# Side-chain choices in an antibody Fv against a UPF0342 protein

The target, UPF0342 protein FC27_GL000006 from Lactobacillaceae: MNIYDSANKLEQDLRASTEVSDLKLAFEAVKANDLAYKLFDKVQNEQFALQQKQMQGQEITDDDVEQMHKLTDQLQNFQEITNLMEKEKKVDSMMQELNKIISKPIAEIYQC

The starting Fv: VH: QVQLVQSGAEVKKPGASVKVSCKAFGFTFFNPGVHWVRQAPGQGLEWVGWININNGNTNYAQKFQGRVTMTRDTSISTAYMELSRLRSDDTAVYYCARDGFFFPALAIWGQGTMVTVSS VL: DIQMTQSPSSVSASVGDRVTIACRASESLFFTLNWYQQRPGKAPQLLIYAVDALRSGVPSRFSGSGSGTDFTLTINSLQPEDFATYYCQQDFFFLITFGGGTKLEIK

Here is the predicted structure of the unmutated complex.
């Protein structure tokens, strides 16, 4: 058994997990609400634009920040988006535990 | 777990520069960002900036623009923060820290490096 | 820049007490509010991220809550190891700001 066979099995188990399945269903609920999805998409596009601005060495202005806060504030108005966030937290917790398990043999070498 | 080990304490005069290193040990799937945070004696935490170890992109707090340079050497898994034109109010413990997975948070911290600026 | 205001700046409490620490942001935050614990002479440690998610290994007596501009860290049944300074922190597109800290002292 090589480690890449184990990694492929882990990928299959992740797909089947409650956490990832719930995340998928939560995102589909967002897409099914046209207003929520448009807002989600707009927020993601603005986040990407600000990230590109930073990578190009441009300063993020107070106006940029204020506009983004107003836009992201609206996300709280949609139960679907709040629910999506809650499912993302569950996946994050699982991924933190997986990282701890996978990195343990290497971390033990440097344990002080 | 990933461990971050920083270089030792430094004593500098006003006007000098200091370069602090932060070496990562271990493996993580997480975002390769390294943050630098400082804490003056008896004071709170102050963010200095961030570097992406993979591509070298940086973002600095406005207070430090023009005085701080963050770099990395991927061959030895080390990030650096250099602060120039030091003043007495730059005296602080300087920490490096790494991001979490899905949500931005400073999940892993170095032990801190004391930088003392005195005449 | 977003300003983060913590209150109180210090609090005295006894083992077993329930303690709350407030954090107010100058702009509305959605989910990018984190809490850190710092014991004297040590680096800060992440307690809570994304408003209310406990980091792995953090005792359940810690909880986070809040929305908009107002956030709270709660410690139920305070233990001796909980006497430390607590910081809130926001991250908005790599614009990171910490609150001023709240020192929790034994009464």

The site was largely helical. Phenylalanines of the VL loops lay against target Met68, Leu75, Ile81 and Met85, while those of VH covered a stretch from Glu88 to Ile102. Binder residues are prefixed VH or VL throughout, and unprefixed residues belong to the target. Numbering runs sequentially along each chain.

However plausible, all structures and binding effects described here were computed, not measured.

## The VL loops and their framework

Round 1 made VL R55N in the starting design, replacing a CDR-L2 arginine that only grazed Gln96. Introducing it increased the predicted affinity. The asparagine also grazed Gln96, but elsewhere VH Phe102 reached Leu23 and VL Phe31 reached Thr82, while VL Tyr49 lost hydrogen bonds to Asp92 and Gln96. Removing a long, positive side chain may have let the interface resettle. This variant became the current lead.

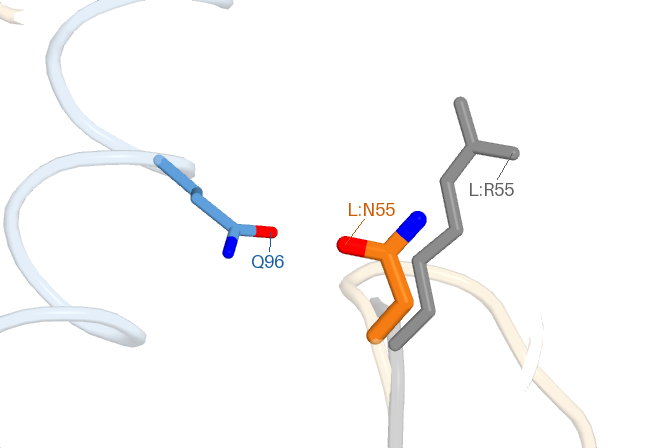
VL R55N beside Gln96, with the old side chain in gray, the new one in orange and the target in blue. In every panel, a dashed line is a polar contact in that particular model; the description keeps to bonds found in a majority of the models.

Round 2 tested VL F93Y in CDR-L3, where the phenylalanine nestled against Val43, Gln47, Met68 and Thr72. The computed verdict was reduced binding. Tyrosine kept only Met68, suggesting that this partly nonpolar patch accommodated the added hydroxyl poorly.

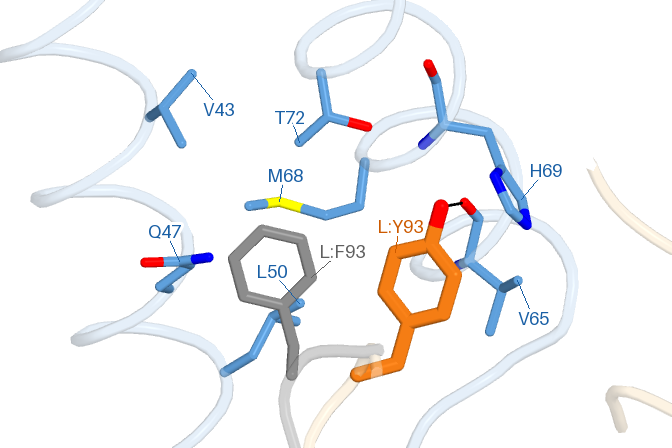
VL F93Y with Val43, Gln47, Met68 and Thr72.

In round 3, VL N55D placed a negative charge where asparagine brushed Gln96. It seemed to leave predicted affinity intact. Aspartate made the same marginal contact, so the position apparently accepted either short polar residue. The current lead kept asparagine.

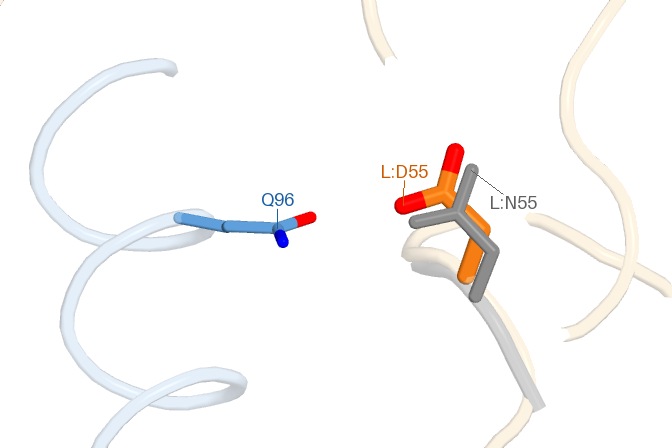
VL N55D beside Gln96.

Round 4 made VL S28H in CDR-L1, where the serine's backbone hydrogen-bonded to His69. With histidine, the modelled binder appeared to bind less tightly. No reliable placement on the target emerged, so crowding by the larger ring was only a conjecture.

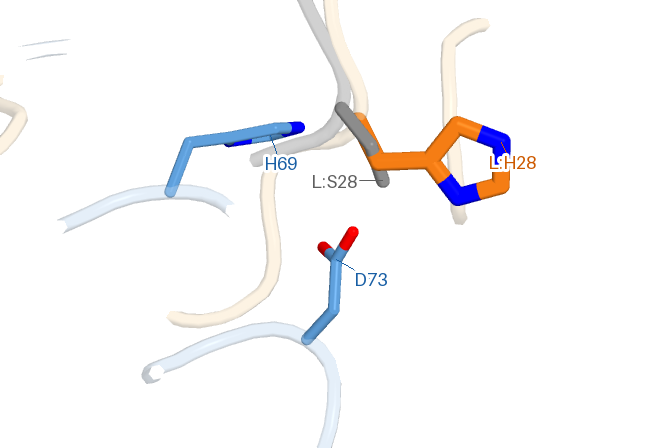
VL S28H with His69 and Asp73.

Round 5 tried VL F94P, replacing a phenylalanine that leaned on Gln51. The predicted consequence was greatly strengthened binding. Proline touched Leu50, Gln51 and Gln54, the backbone of VH Tyr60 gained a hydrogen bond to Gln54, and VL Tyr49 recovered its bond to Asp92. Proline is compact and restricts its own backbone, which probably helped CDR-L3 sit close to this helix. The substitution joined VL R55N in the current lead.

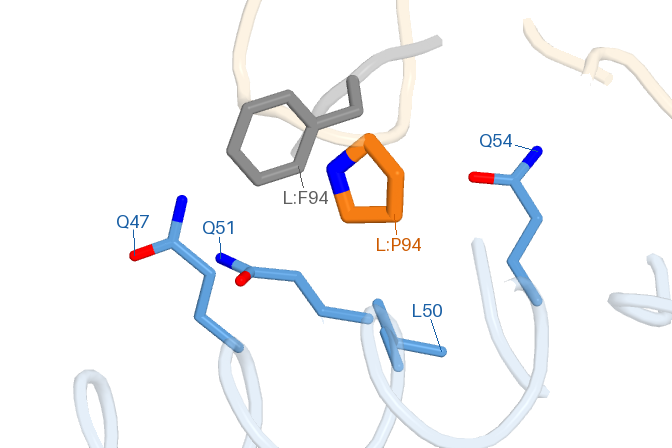
VL F94P with Gln47, Leu50, Gln51 and Gln54.

Round 6 combined VL L29I and VL Y49E. The leucine had skimmed His69 and Gln76, while the framework tyrosine hydrogen-bonded to Asp92 and the backbone of Lys89. Taken together, the substitutions were predicted to loosen binding severely. The variant had no dependable pose. Repulsion between glutamate and Asp92 was a plausible cause, but neither substitution was tested alone.

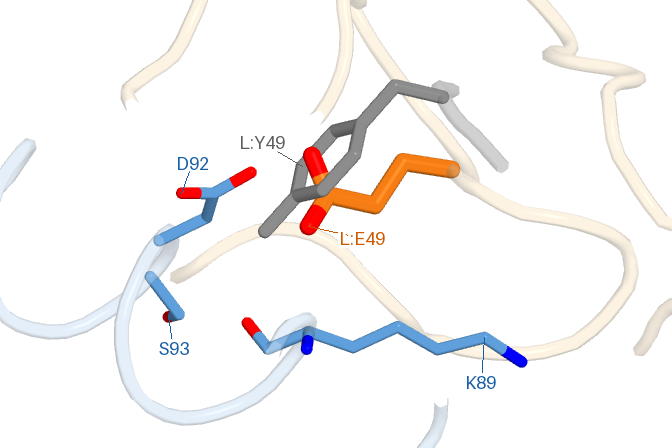
VL Y49E with Lys89, Asp92 and Ser93.

## CDR-L3 and CDR-H3

Round 7 made VL I96L at a position without lasting target contact. Introducing it sharply decreased the predicted affinity. Leucine did not engage the target either, yet VH contacts with Gln54, Glu59 and Met85 disappeared. Direct contacts offered no explanation; the altered branching may have disturbed the packing between VL and VH.

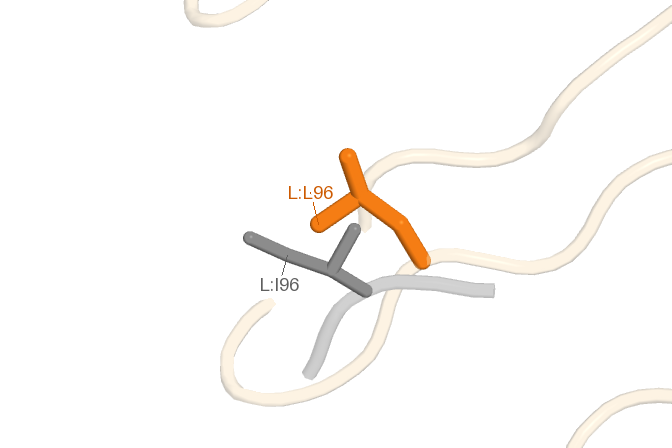
VL I96L, with no target residue near enough to be drawn.

In round 8, VH G100A added a methyl group to a CDR-H3 glycine that just reached Asp92. The modelled verdict was reduced binding. Alanine held no stable contact, and neighbouring VH Phe102 and VH Phe103 lost their packing against Leu23 and Asp92, respectively. The loop may have needed glycine's small size or backbone freedom.

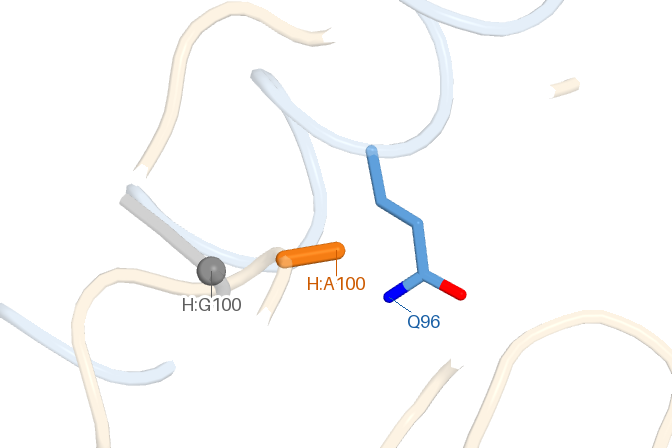
VH G100A near Gln96.

Round 9 tested VL F92L, removing a ring that rested on Gln47, Met68 and Thr72. It seemed to diminish predicted affinity greatly. Leucine retained Met68 and Thr72 but not Gln47, which also lost its hydrogen bond to the VL Phe93 backbone. The broader aromatic ring probably bridged these helices better.

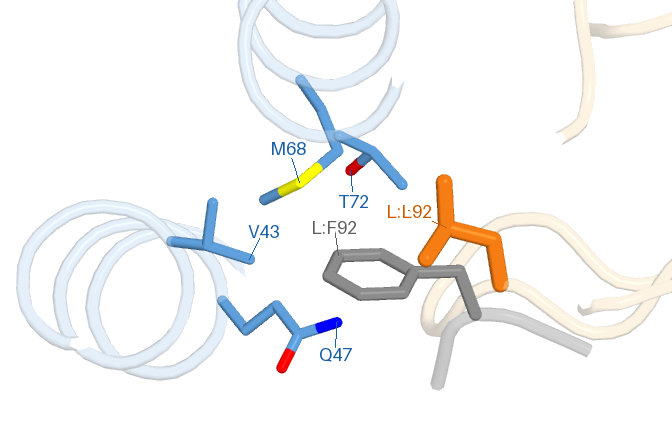
VL F92L with Val43, Gln47, Met68 and Thr72.

Round 10 made VL P94R, replacing the proline set against Leu50, Gln51 and Gln54. With arginine, the modelled binder appeared to bind far less tightly. The new residue found no steady partner, and VH contacts with Gln54, Met55 and Glu59 were lost. A long, flexible side chain apparently could not reproduce proline's close fit.

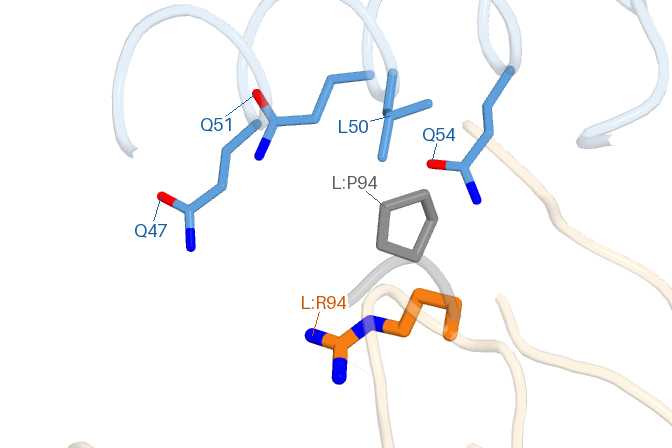
VL P94R with Gln47, Leu50, Gln51 and Gln54.

## CDR-H1, CDR-L1 and neighbouring loops

Round 11 paired VH F27Y, at a ring lying on Ile102, with VL N55H, at the asparagine brushing Gln96. The computed consequence was greatly weakened binding. Tyrosine exchanged the Ile102 packing for a backbone hydrogen bond to Ser103, and histidine made no lasting contact. This round alone could not apportion the loss.

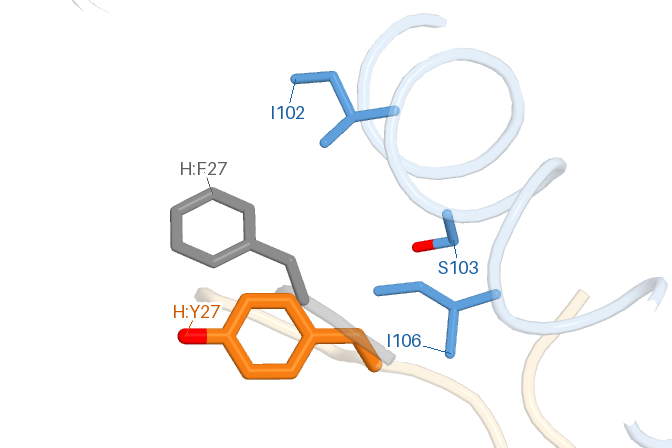
VH F27Y with Ile102, Ser103 and Ile106.

Round 12 combined VH F101R and VL E27K. The phenylalanine had covered Met95 and hydrogen-bonded through its backbone to Asp92; the glutamate had lain against Glu66 and His69. Taken as a whole, this variant was expected to bind less tightly than the current lead. Lysine formed a salt bridge with Glu66, but arginine scarcely reached Asp92 or Met95. Lost nonpolar packing and backbone bonding may have outweighed the new charge pair, though the substitutions were not separated.

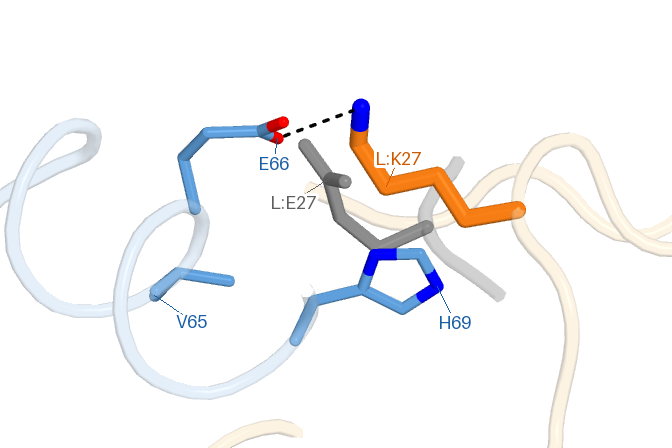
VL E27K with Val65, Glu66 and His69.

Round 13 tested VH F27Y by itself, again at the ring on Ile102. Introducing it greatly decreased the predicted affinity. No trustworthy pose was obtained, though a hydroxyl might suit such a nonpolar contact poorly. This substitution could therefore have accounted for round 11, leaving the effect of VL N55H unknown.

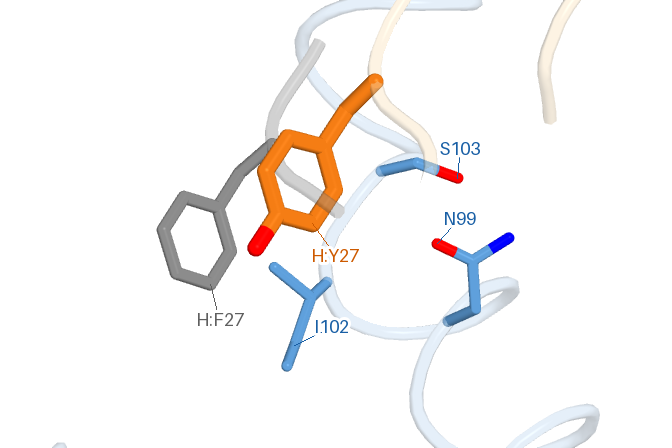
VH F27Y with Asn99, Ile102 and Ser103.

## The surfaces around Gln54 and Asp92

In round 14, VL L95G removed a side chain that touched Leu50. The predicted verdict was much reduced binding. Glycine made no persistent contact, and VH contacts with Gln54 and Glu59 fell away. Both the missing nonpolar bulk and a more flexible CDR-L3 may have contributed.

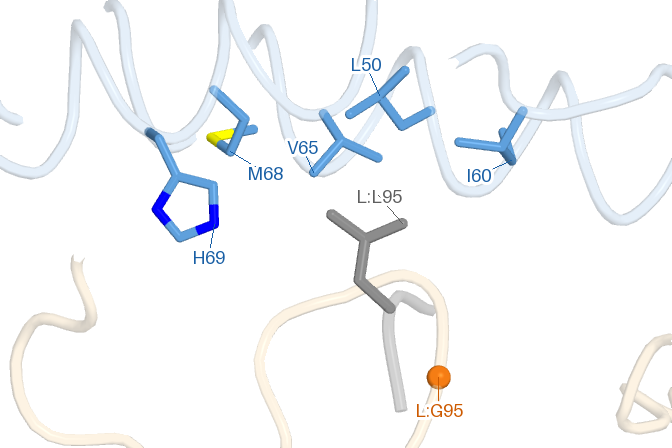
VL L95G with Leu50, Ile60, Val65 and Met68.

Round 15 joined VL Y49K, at the tyrosine bonded to Lys89 and Asp92, with VL P94R, at the proline against Leu50, Gln51 and Gln54. The pair seemed to diminish computed affinity steeply. Lysine formed a salt bridge with Asp92 and a hydrogen bond to Ser93, whereas arginine merely brushed Gln51 and Gln54. Because VL P94R had been very costly alone, the lysine could be judged only as failing to compensate.

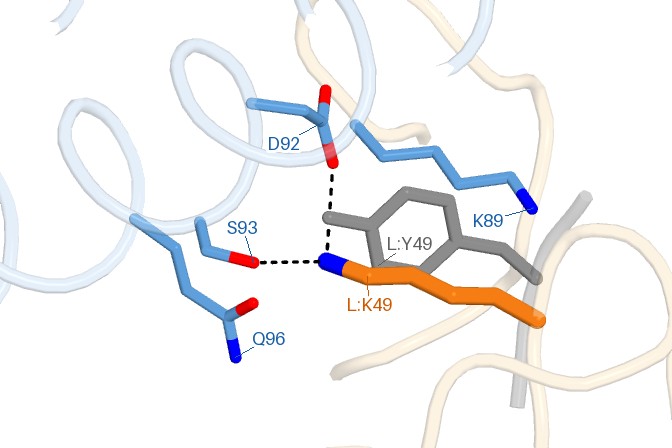
VL Y49K with Lys89, Asp92, Ser93 and Gln96.

Round 16 combined VH N59S and VL P94H. Both original residues touched Gln54, and the proline also met Leu50 and Gln51. With these substitutions, the modelled binder appeared to bind far less tightly. Serine hardly reached Gln54, histidine held no steady contact, and the VH Tyr60 hydrogen bond was lost. The result fitted a preference for proline at VL 94, although serine may have shared the cost.

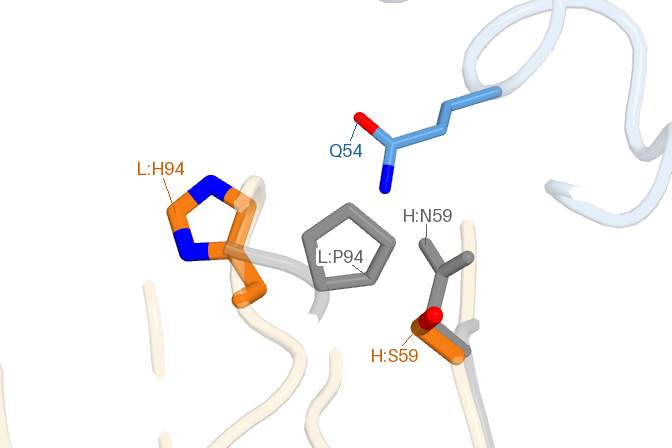
VL P94H and VH N59S around Gln54, with the old binder laid onto the new pose.

Round 17 paired VH F102L with VL D91Y. The phenylalanine had touched Leu23, Glu88, Val91 and Asp92, while the aspartate had no stable target contact. The predicted consequence was strengthened binding. Leucine gave up Leu23 but kept the others, including a backbone hydrogen bond to Asp92, and tyrosine did not engage the target. Elsewhere, VL Phe31 gained Glu86 and Lys89, and VH Trp47 gained Gln54, while some contacts lapsed. The loops may have repacked, but neither substitution could be credited alone. Both entered the current lead.

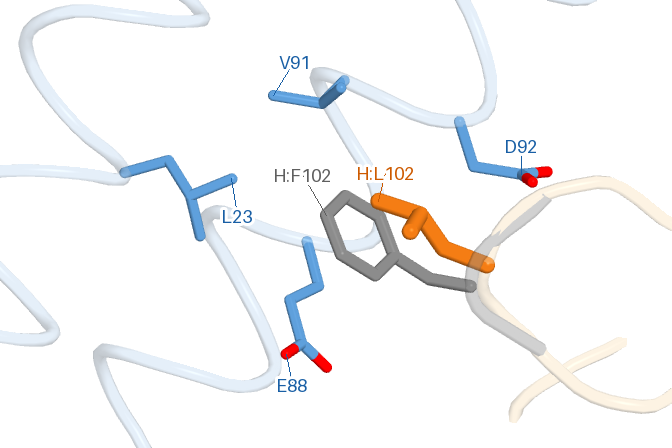
VH F102L with Leu23, Glu88, Val91 and Asp92.

## The whole interface

The best design overall came from round 17 and carried VH F102L with VL R55N, D91Y and F94P. It was predicted to bind far better than the starting Fv, although its interface was modelled with only moderate confidence.

Its sequence: VH: QVQLVQSGAEVKKPGASVKVSCKAFGFTFFNPGVHWVRQAPGQGLEWVGWININNGNTNYAQKFQGRVTMTRDTSISTAYMELSRLRSDDTAVYYCARDGFLFPALAIWGQGTMVTVSS VL: DIQMTQSPSSVSASVGDRVTIACRASESLFFTLNWYQQRPGKAPQLLIYAVDALNSGVPSRFSGSGSGTDFTLTINSLQPEDFATYYCQQYFFPLITFGGGTKLEIK

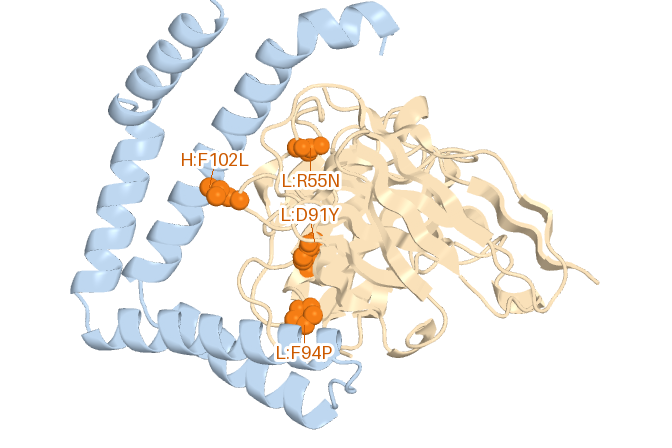
The whole final complex, with the target in pale blue, the binder in pale orange and side chains differing from the start as orange spheres.

The predictions favored a binder that laid nonpolar side chains along the target's helices. In CDR-L3, that meant phenylalanine at VL 92 and 93 near Gln47, proline at VL 94 against Leu50 and Gln51, and leucine at VL 95. In VH, it meant phenylalanine at 27 against Ile102 and, less certainly, at 101 against Met95, with leucine or phenylalanine at 102 against Val91. Positions with little direct contact mattered too: the models preferred isoleucine at VL 96, glycine at VH 100, and asparagine or aspartate at VL 55. Tyrosine at VL 91 was supported only alongside VH Leu102.

The predictions disfavored adding a hydroxyl at VH 27 or VL 93, shrinking VL 92 or 95, placing histidine at VL 28, and putting a bulky residue at VL 94. New salt bridges did not rescue variants that also surrendered close packing.